Interviewer: The target is bacterial TsaB, a subunit of the tRNA threonylcarbamoyltransferase complex: MKNILYIDTAEQEVIKVGLEINGKKSEVKKENVKGSQVLLVLIDQVLSKSKIKPAEINEITINSGPGSFTGLRVGFAVANTLGYFLNIPVNGKKVKEVVEPKYK

The starting binder is a nanobody: QLQLVETGGGLVKPGGSLRLSCVVSGFDLVYHALAWVRQAPGKELEWVSSILAILGLTYYEDSVKGRFTISTDNAKNTLYLQMSSLKPEDTAVYYCARSRGFSRLGAIDHWGQGTQVTVSS

Co-folded model of the target and the binder:
Amino acid sequence: MKNILYIDTAEQEVIKVGLEINGKKSEVKKENVKGSQVLLVLIDQVLSKSKIKPAEINEITINSGPGSFTGLRVGFAVANTLGYFLNIPVNGKKVKEVVEPKYK
Amino acid sequence: QLQLVETGGGLVKPGGSLRLSCVVSGFDLVYHALAWVRQAPGKELEWVSSILAILGLTYYEDSVKGRFTISTDNAKNTLYLQMSSLKPEDTAVYYCARSRGFSRLGAIDHWGQGTQVTVSS
Repeated sequence: MKNILYIDTAEQEVIKVGLEINGKKSEVKKENVKGSQVLLVLIDQVLSKSKIKPAEINEITINSGPGSFTGLRVGFAVANTLGYFLNIPVNGKKVKEVVEPKYK
Repeated sequence: QLQLVETGGGLVKPGGSLRLSCVVSGFDLVYHALAWVRQAPGKELEWVSSILAILGLTYYEDSVKGRFTISTDNAKNTLYLQMSSLKPEDTAVYYCARSRGFSRLGAIDHWGQGTQVTVSS
């Protein structure tokens, strides 16, 4: 069973969170929002709707950019934190390896 | 003002238990990664445990797994560390800390003043 969490904060004031469960994808998008609190709330909501516990996430994929400097920093902070807590890879990197956005 | 205030430290014999508390004000702890960090006399800071309450996520350093439990009471904005089966090597000042949203190991933006835990015969 492979559960992939998708995070995209590359567009200014737009937050997208996706979940893939055994190849079946779903996504939630919110506009005119920003910040790590909103992103964390959306992640919690997506997981709850799918009845997936955070510990069941196998990997995280985050849009590396290019894009909004502020948005990318927020998304990567959350993605790296979750990768650490869950002991899973982010963007295919070694577990607990911090990934960074492409600003250009 | 952001404050983190630790209490509950003290002197305990090996094998004993203590519960540390950290009352947080100025922010809602649910939306932040929080940690317990300790420093033994003459040693470097050591990460003990972390929690991200909104997702129910906890993490423990190997040497404390099975002996320590991190938790929160979100209504009281309070972080806990329940310590059991304490050993002399657990003697340290224990700090409550908040990680920045741009999280890496070691990215702490706020610290408490610490509480002393001494494990001795």

Where do they meet?

Designer: Mostly on target helices. Numbering each chain sequentially, without an antibody scheme, binder A33, S50, L52 and L57 gather around target F85. Binder I54 and L55 lie against target D44 and nearby nonpolar residues, while binder Y31 meets target Q37 and binder Y59 meets target Y84 and K96. Every structure and binding outcome here comes from computation, not experiment.

Interviewer: Binder L52, in CDR2, rests on target F85. What's the predicted effect of L52S on binding?

Designer: Negative. The variant has no reliable pose. Small, polar serine probably cannot cover the aromatic ring as leucine does. The start remains our reference, the best design so far.

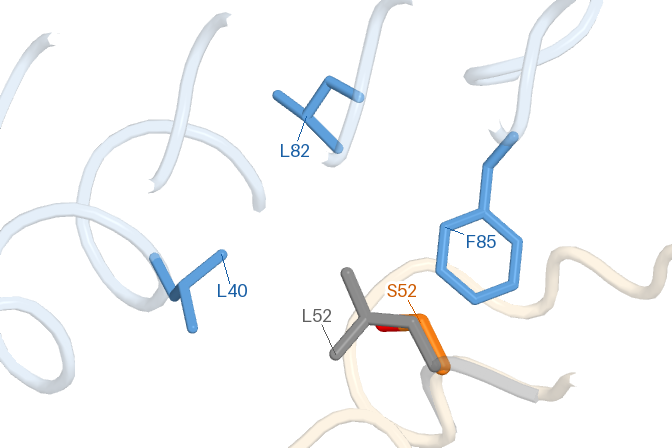
L52S is overlaid on the earlier pose near target L40, L82 and F85, with the old side chain gray, the new one orange and target residues blue. In every panel, a dashed line is a polar contact in that particular model; the discussion ignores those that don't recur across predictions.

Interviewer: Binder L57, also in CDR2, touches target P54, F85 and L86. Would L57H be a gain or a loss?

Designer: A predicted loss, and the binder's placement becomes uncertain. Histidine's polar ring likely suits this greasy patch poorly.

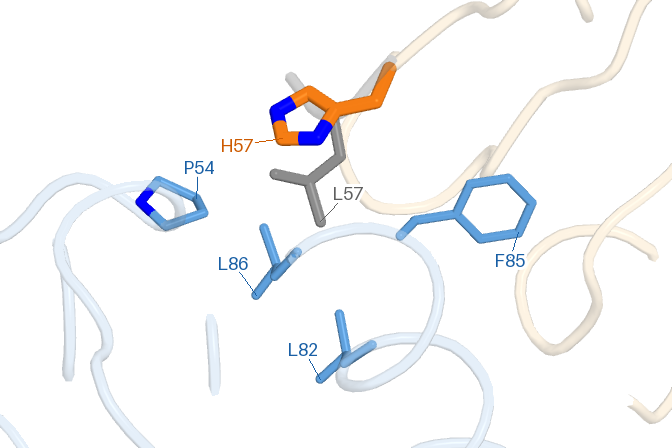
L57H is shown with target P54, L82, F85 and L86.

Interviewer: What is the expected outcome of L57E, replacing that same leucine?

Designer: Probably diminished binding, again without a dependable pose. Burying a carboxylate among nonpolar residues would strip away its water with little compensation.

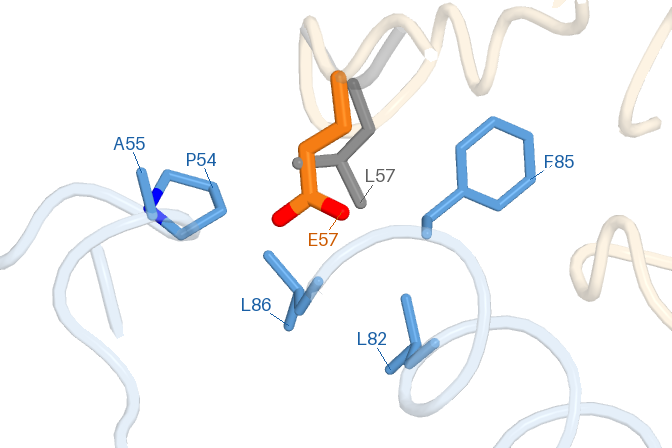
L57E is overlaid on the earlier pose near target P54, F85 and L86.

Interviewer: L57V keeps that position hydrophobic. Does the variant lose affinity?

Designer: Yes, predicted affinity is lost, and no clear pose emerges. Valine is shorter and branches earlier, which suggests the patch needs leucine's reach and shape as well as its greasiness. L57 stays.

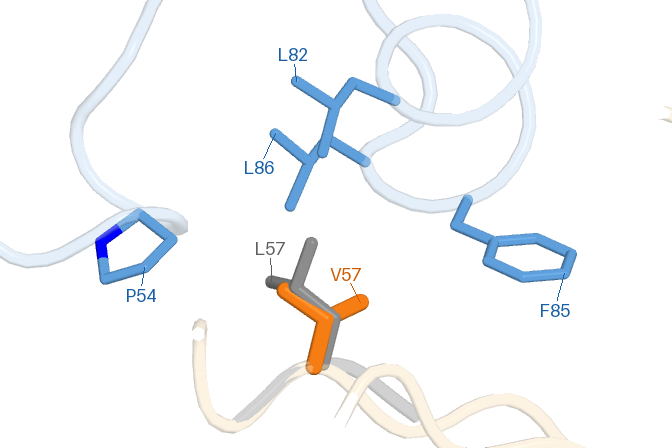
L57V appears beside target P54, L82, F85 and L86.

Interviewer: In CDR3, binder G101 grazes target A77 and T81. Binder F102 has no consistent contact, nor does L34 in CDR1. How does L34M/G101F/F102V stack up against the reference?

Designer: Far ahead in predicted binding, and it becomes the reference. F101 lies against target A77, V102 brushes target T81 and Y84, and M34 has no lasting contact. The new ring may fill space that glycine leaves empty, but the three substitutions come together, so none can take the credit alone.

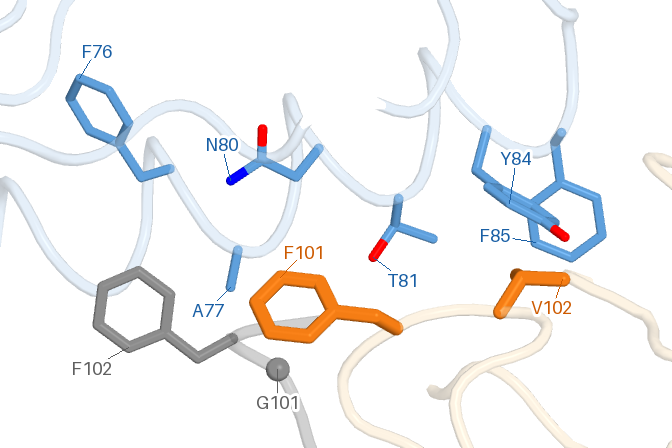
G101F/F102V is shown near target A77, N80, T81 and Y84, with the old binder overlaid on the new pose.

Interviewer: Binder R104, in CDR3, hydrogen-bonds to the backbone of target K96 and leans on target V98. Is the R104Q variant a poorer binder?

Designer: No, it is modelled as equivalent, so the reference keeps R104. Glutamine holds neither contact, suggesting that these interactions with the target loop contribute little.

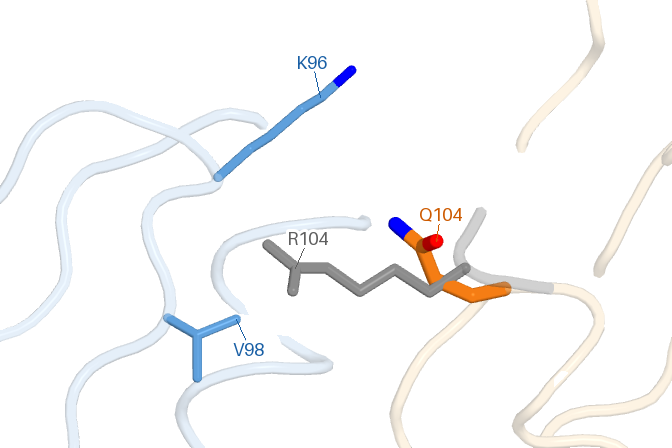
R104Q is shown with target K96 and V98.

Interviewer: Binder Y31, in CDR1, sits against target Q37. What's the effect of Y31W on binding?

Designer: Strongly negative in the prediction, so tyrosine stays. The variant cannot be placed with confidence. The larger indole may not fit, or the tyrosine hydroxyl may matter.

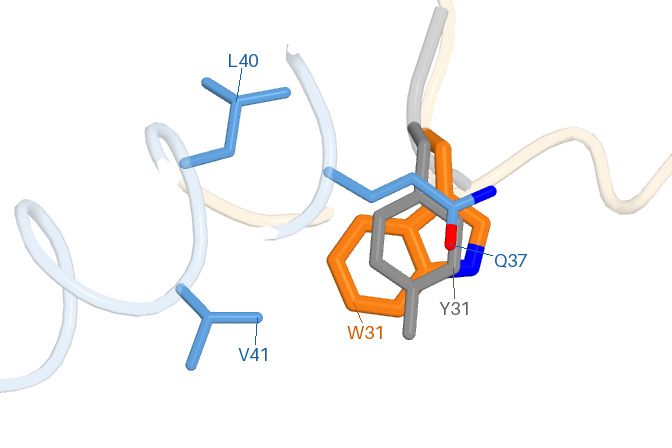
Y31W appears beside target Q37, L40 and V41.

Interviewer: Next door in CDR1, V30 has no regular contact with the target. Would V30R be a gain or a loss?

Designer: A predicted gain, and R30 joins the reference. Arginine makes no regular contact either, so the contacts don't explain the improvement.

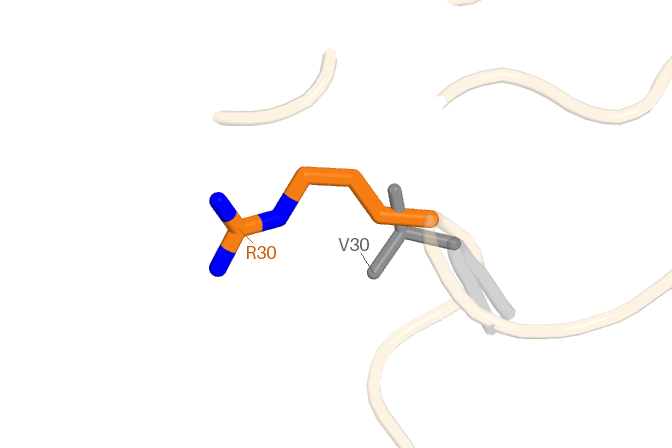
V30R is shown with no target residue close enough to draw.

Interviewer: In this reference, binder Y31 touches target Q37 and V41. What is the expected outcome of Y31A?

Designer: Probably diminished binding, so it is set aside. Alanine keeps target Q37 but no longer reaches V41. With tryptophan also behind, tyrosine seems about the size this spot accommodates.

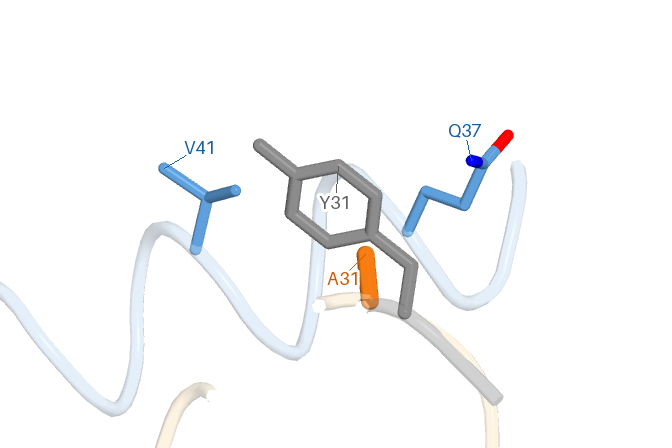
Y31A is shown with target Q37 and V41.

Interviewer: Binder T58, in CDR2, only skims target F85. Does the T58V variant lose affinity?

Designer: No, predicted affinity is preserved, and the reference keeps T58. Valine skims the same ring, while binder R100 comes near target R73, a like charge. Threonine and valine have similar shapes, and the hydroxyl appears dispensable.

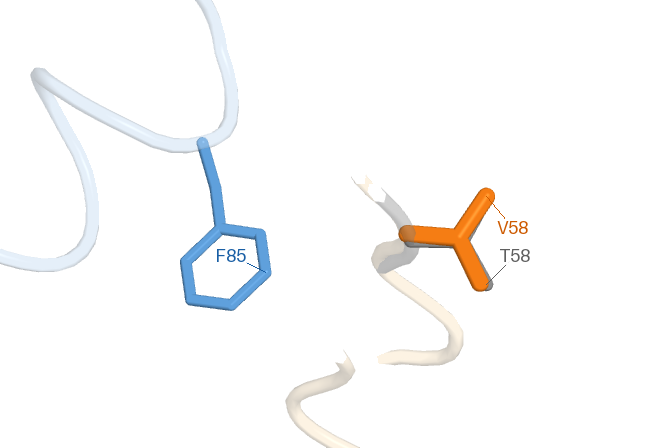
T58V appears beside target F85.

Interviewer: Binder V102 now nestles against target T81, Y84 and F85. How does V102K stack up against the reference?

Designer: Roughly level in computed binding, so V102 stays. Lysine makes no persistent contact, but the pose shifts and binder F101 picks up target T81. That rearrangement may offset the lost packing.

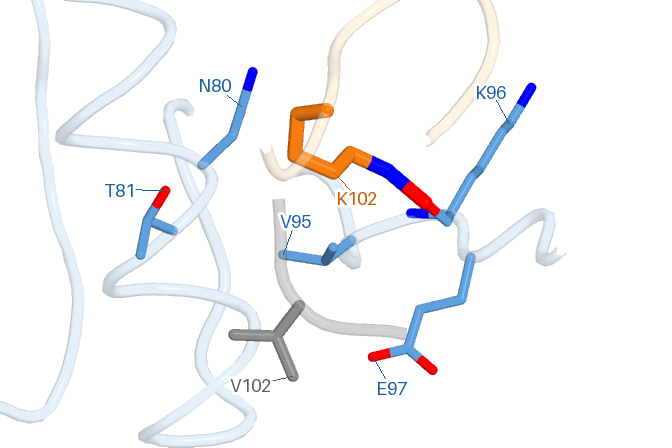
V102K is shown near target N80, T81, K96 and E97, with the old binder overlaid on the new pose.

Interviewer: Binder A33, in CDR1, has only glancing contact with target F85 in this reference. Is the A33V variant a poorer binder?

Designer: No, it is predicted to bind better and becomes the reference. Valine sits properly against target F85. Its two extra methyl groups plausibly close a small gap beside the ring.

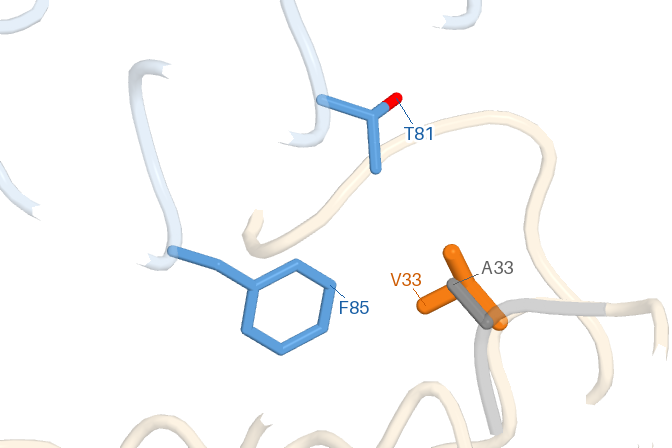
A33V is shown with target T81 and F85.

Interviewer: In CDR2, binder I51 brushes target F85, binder L55 contacts target I43, D44, P54 and L82, and binder L57 contacts target F85 and L86. What's the effect of I51M/L55Y/L57I?

Designer: Strongly negative for predicted binding, so none is kept. M51 still brushes target F85. Y55 retains leucine's partners and adds target L40, including a hydrogen bond to its backbone. However, I57 loses target L86, and binder L52 loses target L40. Tyrosine may crowd its neighbour, or isoleucine may fit poorly, but this trial cannot separate the causes.

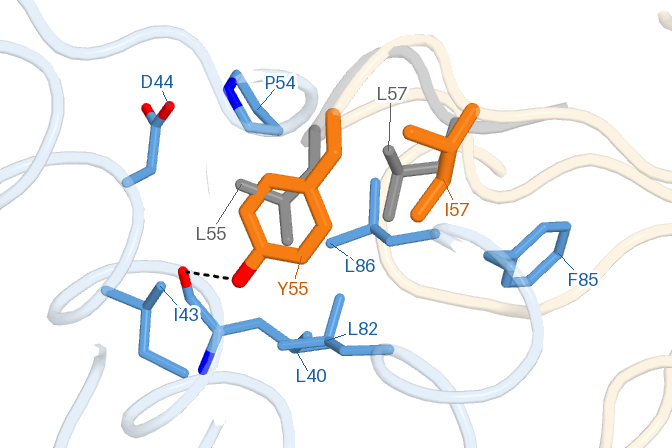
L55Y/L57I appears among target L40, I43, D44, P54, L82, F85 and L86.

Interviewer: Take binder L55 alone, with those same target partners. Would L55T be a gain or a loss?

Designer: A large predicted loss, so leucine stays. Threonine reaches only target P54, giving up I43, D44 and L82. It is probably too short and polar to fill this largely hydrophobic recess.

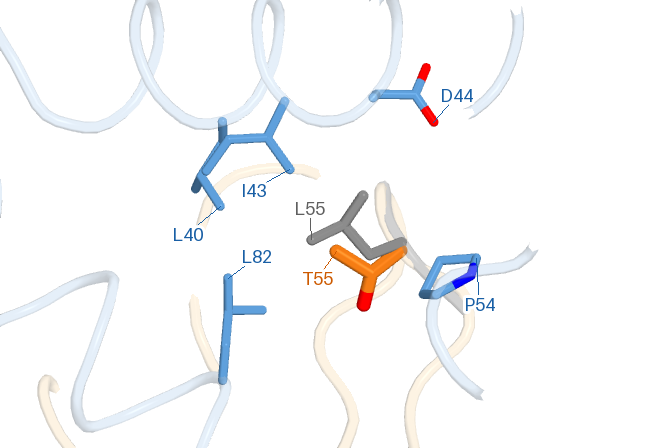
L55T is shown with target L40, I43, D44, P54 and L82.

Interviewer: Binder S50, in CDR2, touches target F85, binder L55 occupies that recess, and binder F101 now lies along target N80, T81 and Y84. What is the expected outcome of S50I/L55T/F101Y?

Designer: Probably much diminished binding, and the reference stands. There is no trustworthy pose to read contacts from. L55T alone is very costly and could account for the result, so it says little about S50I or F101Y.

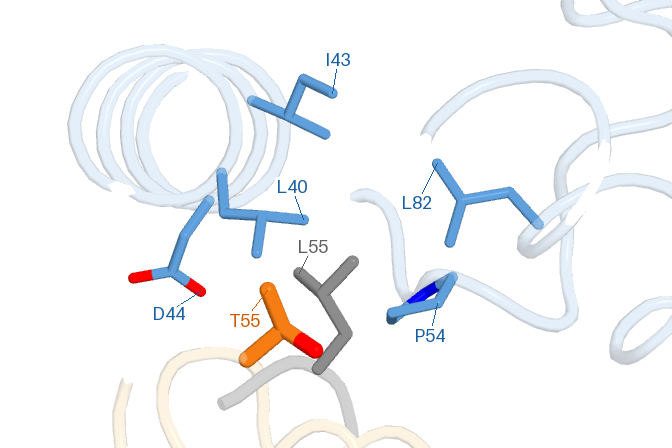
L55T, from S50I/L55T/F101Y, is shown with target L40, I43, D44, P54 and L82.

Interviewer: Binder L52 now touches both L40 and F85 on the target. Does the L52Y variant lose affinity?

Designer: Yes, modelled affinity is lost. Tyrosine keeps both partners and adds target T81 and L82, but binder I54 loses target V41. The bulkier ring may disturb neighbouring packing. Since serine also falls behind, a medium-sized nonpolar side chain seems to fit best.

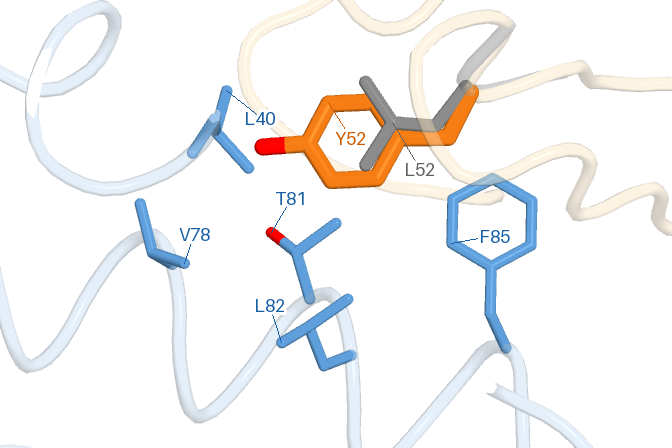
L52Y appears among target L40, V78, T81, L82 and F85.

Interviewer: Which design comes out best overall?

Designer: The one carrying V30R/A33V/L34M/G101F/F102V, predicted to bind far better than the start and with a confidently modelled interface: QLQLVETGGGLVKPGGSLRLSCVVSGFDLRYHVMAWVRQAPGKELEWVSSILAILGLTYYEDSVKGRFTISTDNAKNTLYLQMSSLKPEDTAVYYCARSRFVSRLGAIDHWGQGTQVTVSS

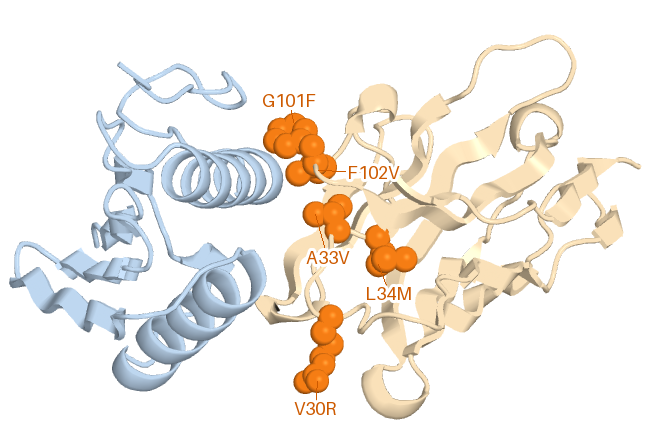
The whole final complex is shown with the target pale blue, the binder pale orange and the side chains that differ from the start as orange spheres.

Interviewer: So what does this target want from a binder?

Designer: The predictions favor closely fitted hydrophobic side chains around target F85 and the adjoining helical surface. On the binder, that means valine at 33 and leucines at 52 and 57 against that ring, plus leucine at 55 against target I43, D44, P54 and L82. Binder position 31 does best with tyrosine, spanning target Q37 and V41. Binder S50, I54 and Y59 also line the interface, though none is varied alone.

In CDR3, binder F101 and V102 cover target T81 and Y84, and binder S103 hydrogen-bonds to that tyrosine. F101 and V102 are favored as a set with M34, although position 102 tolerates lysine. Binder positions 58 and 104 also allow some change, and arginine at 30 helps for no reason the contacts reveal.

The predictions disfavor shortening the three CDR2 leucines or making them polar, and they disfavor extra bulk at binder 31 or 52. Added contacts can still leave a design behind when neighbouring residues lose theirs.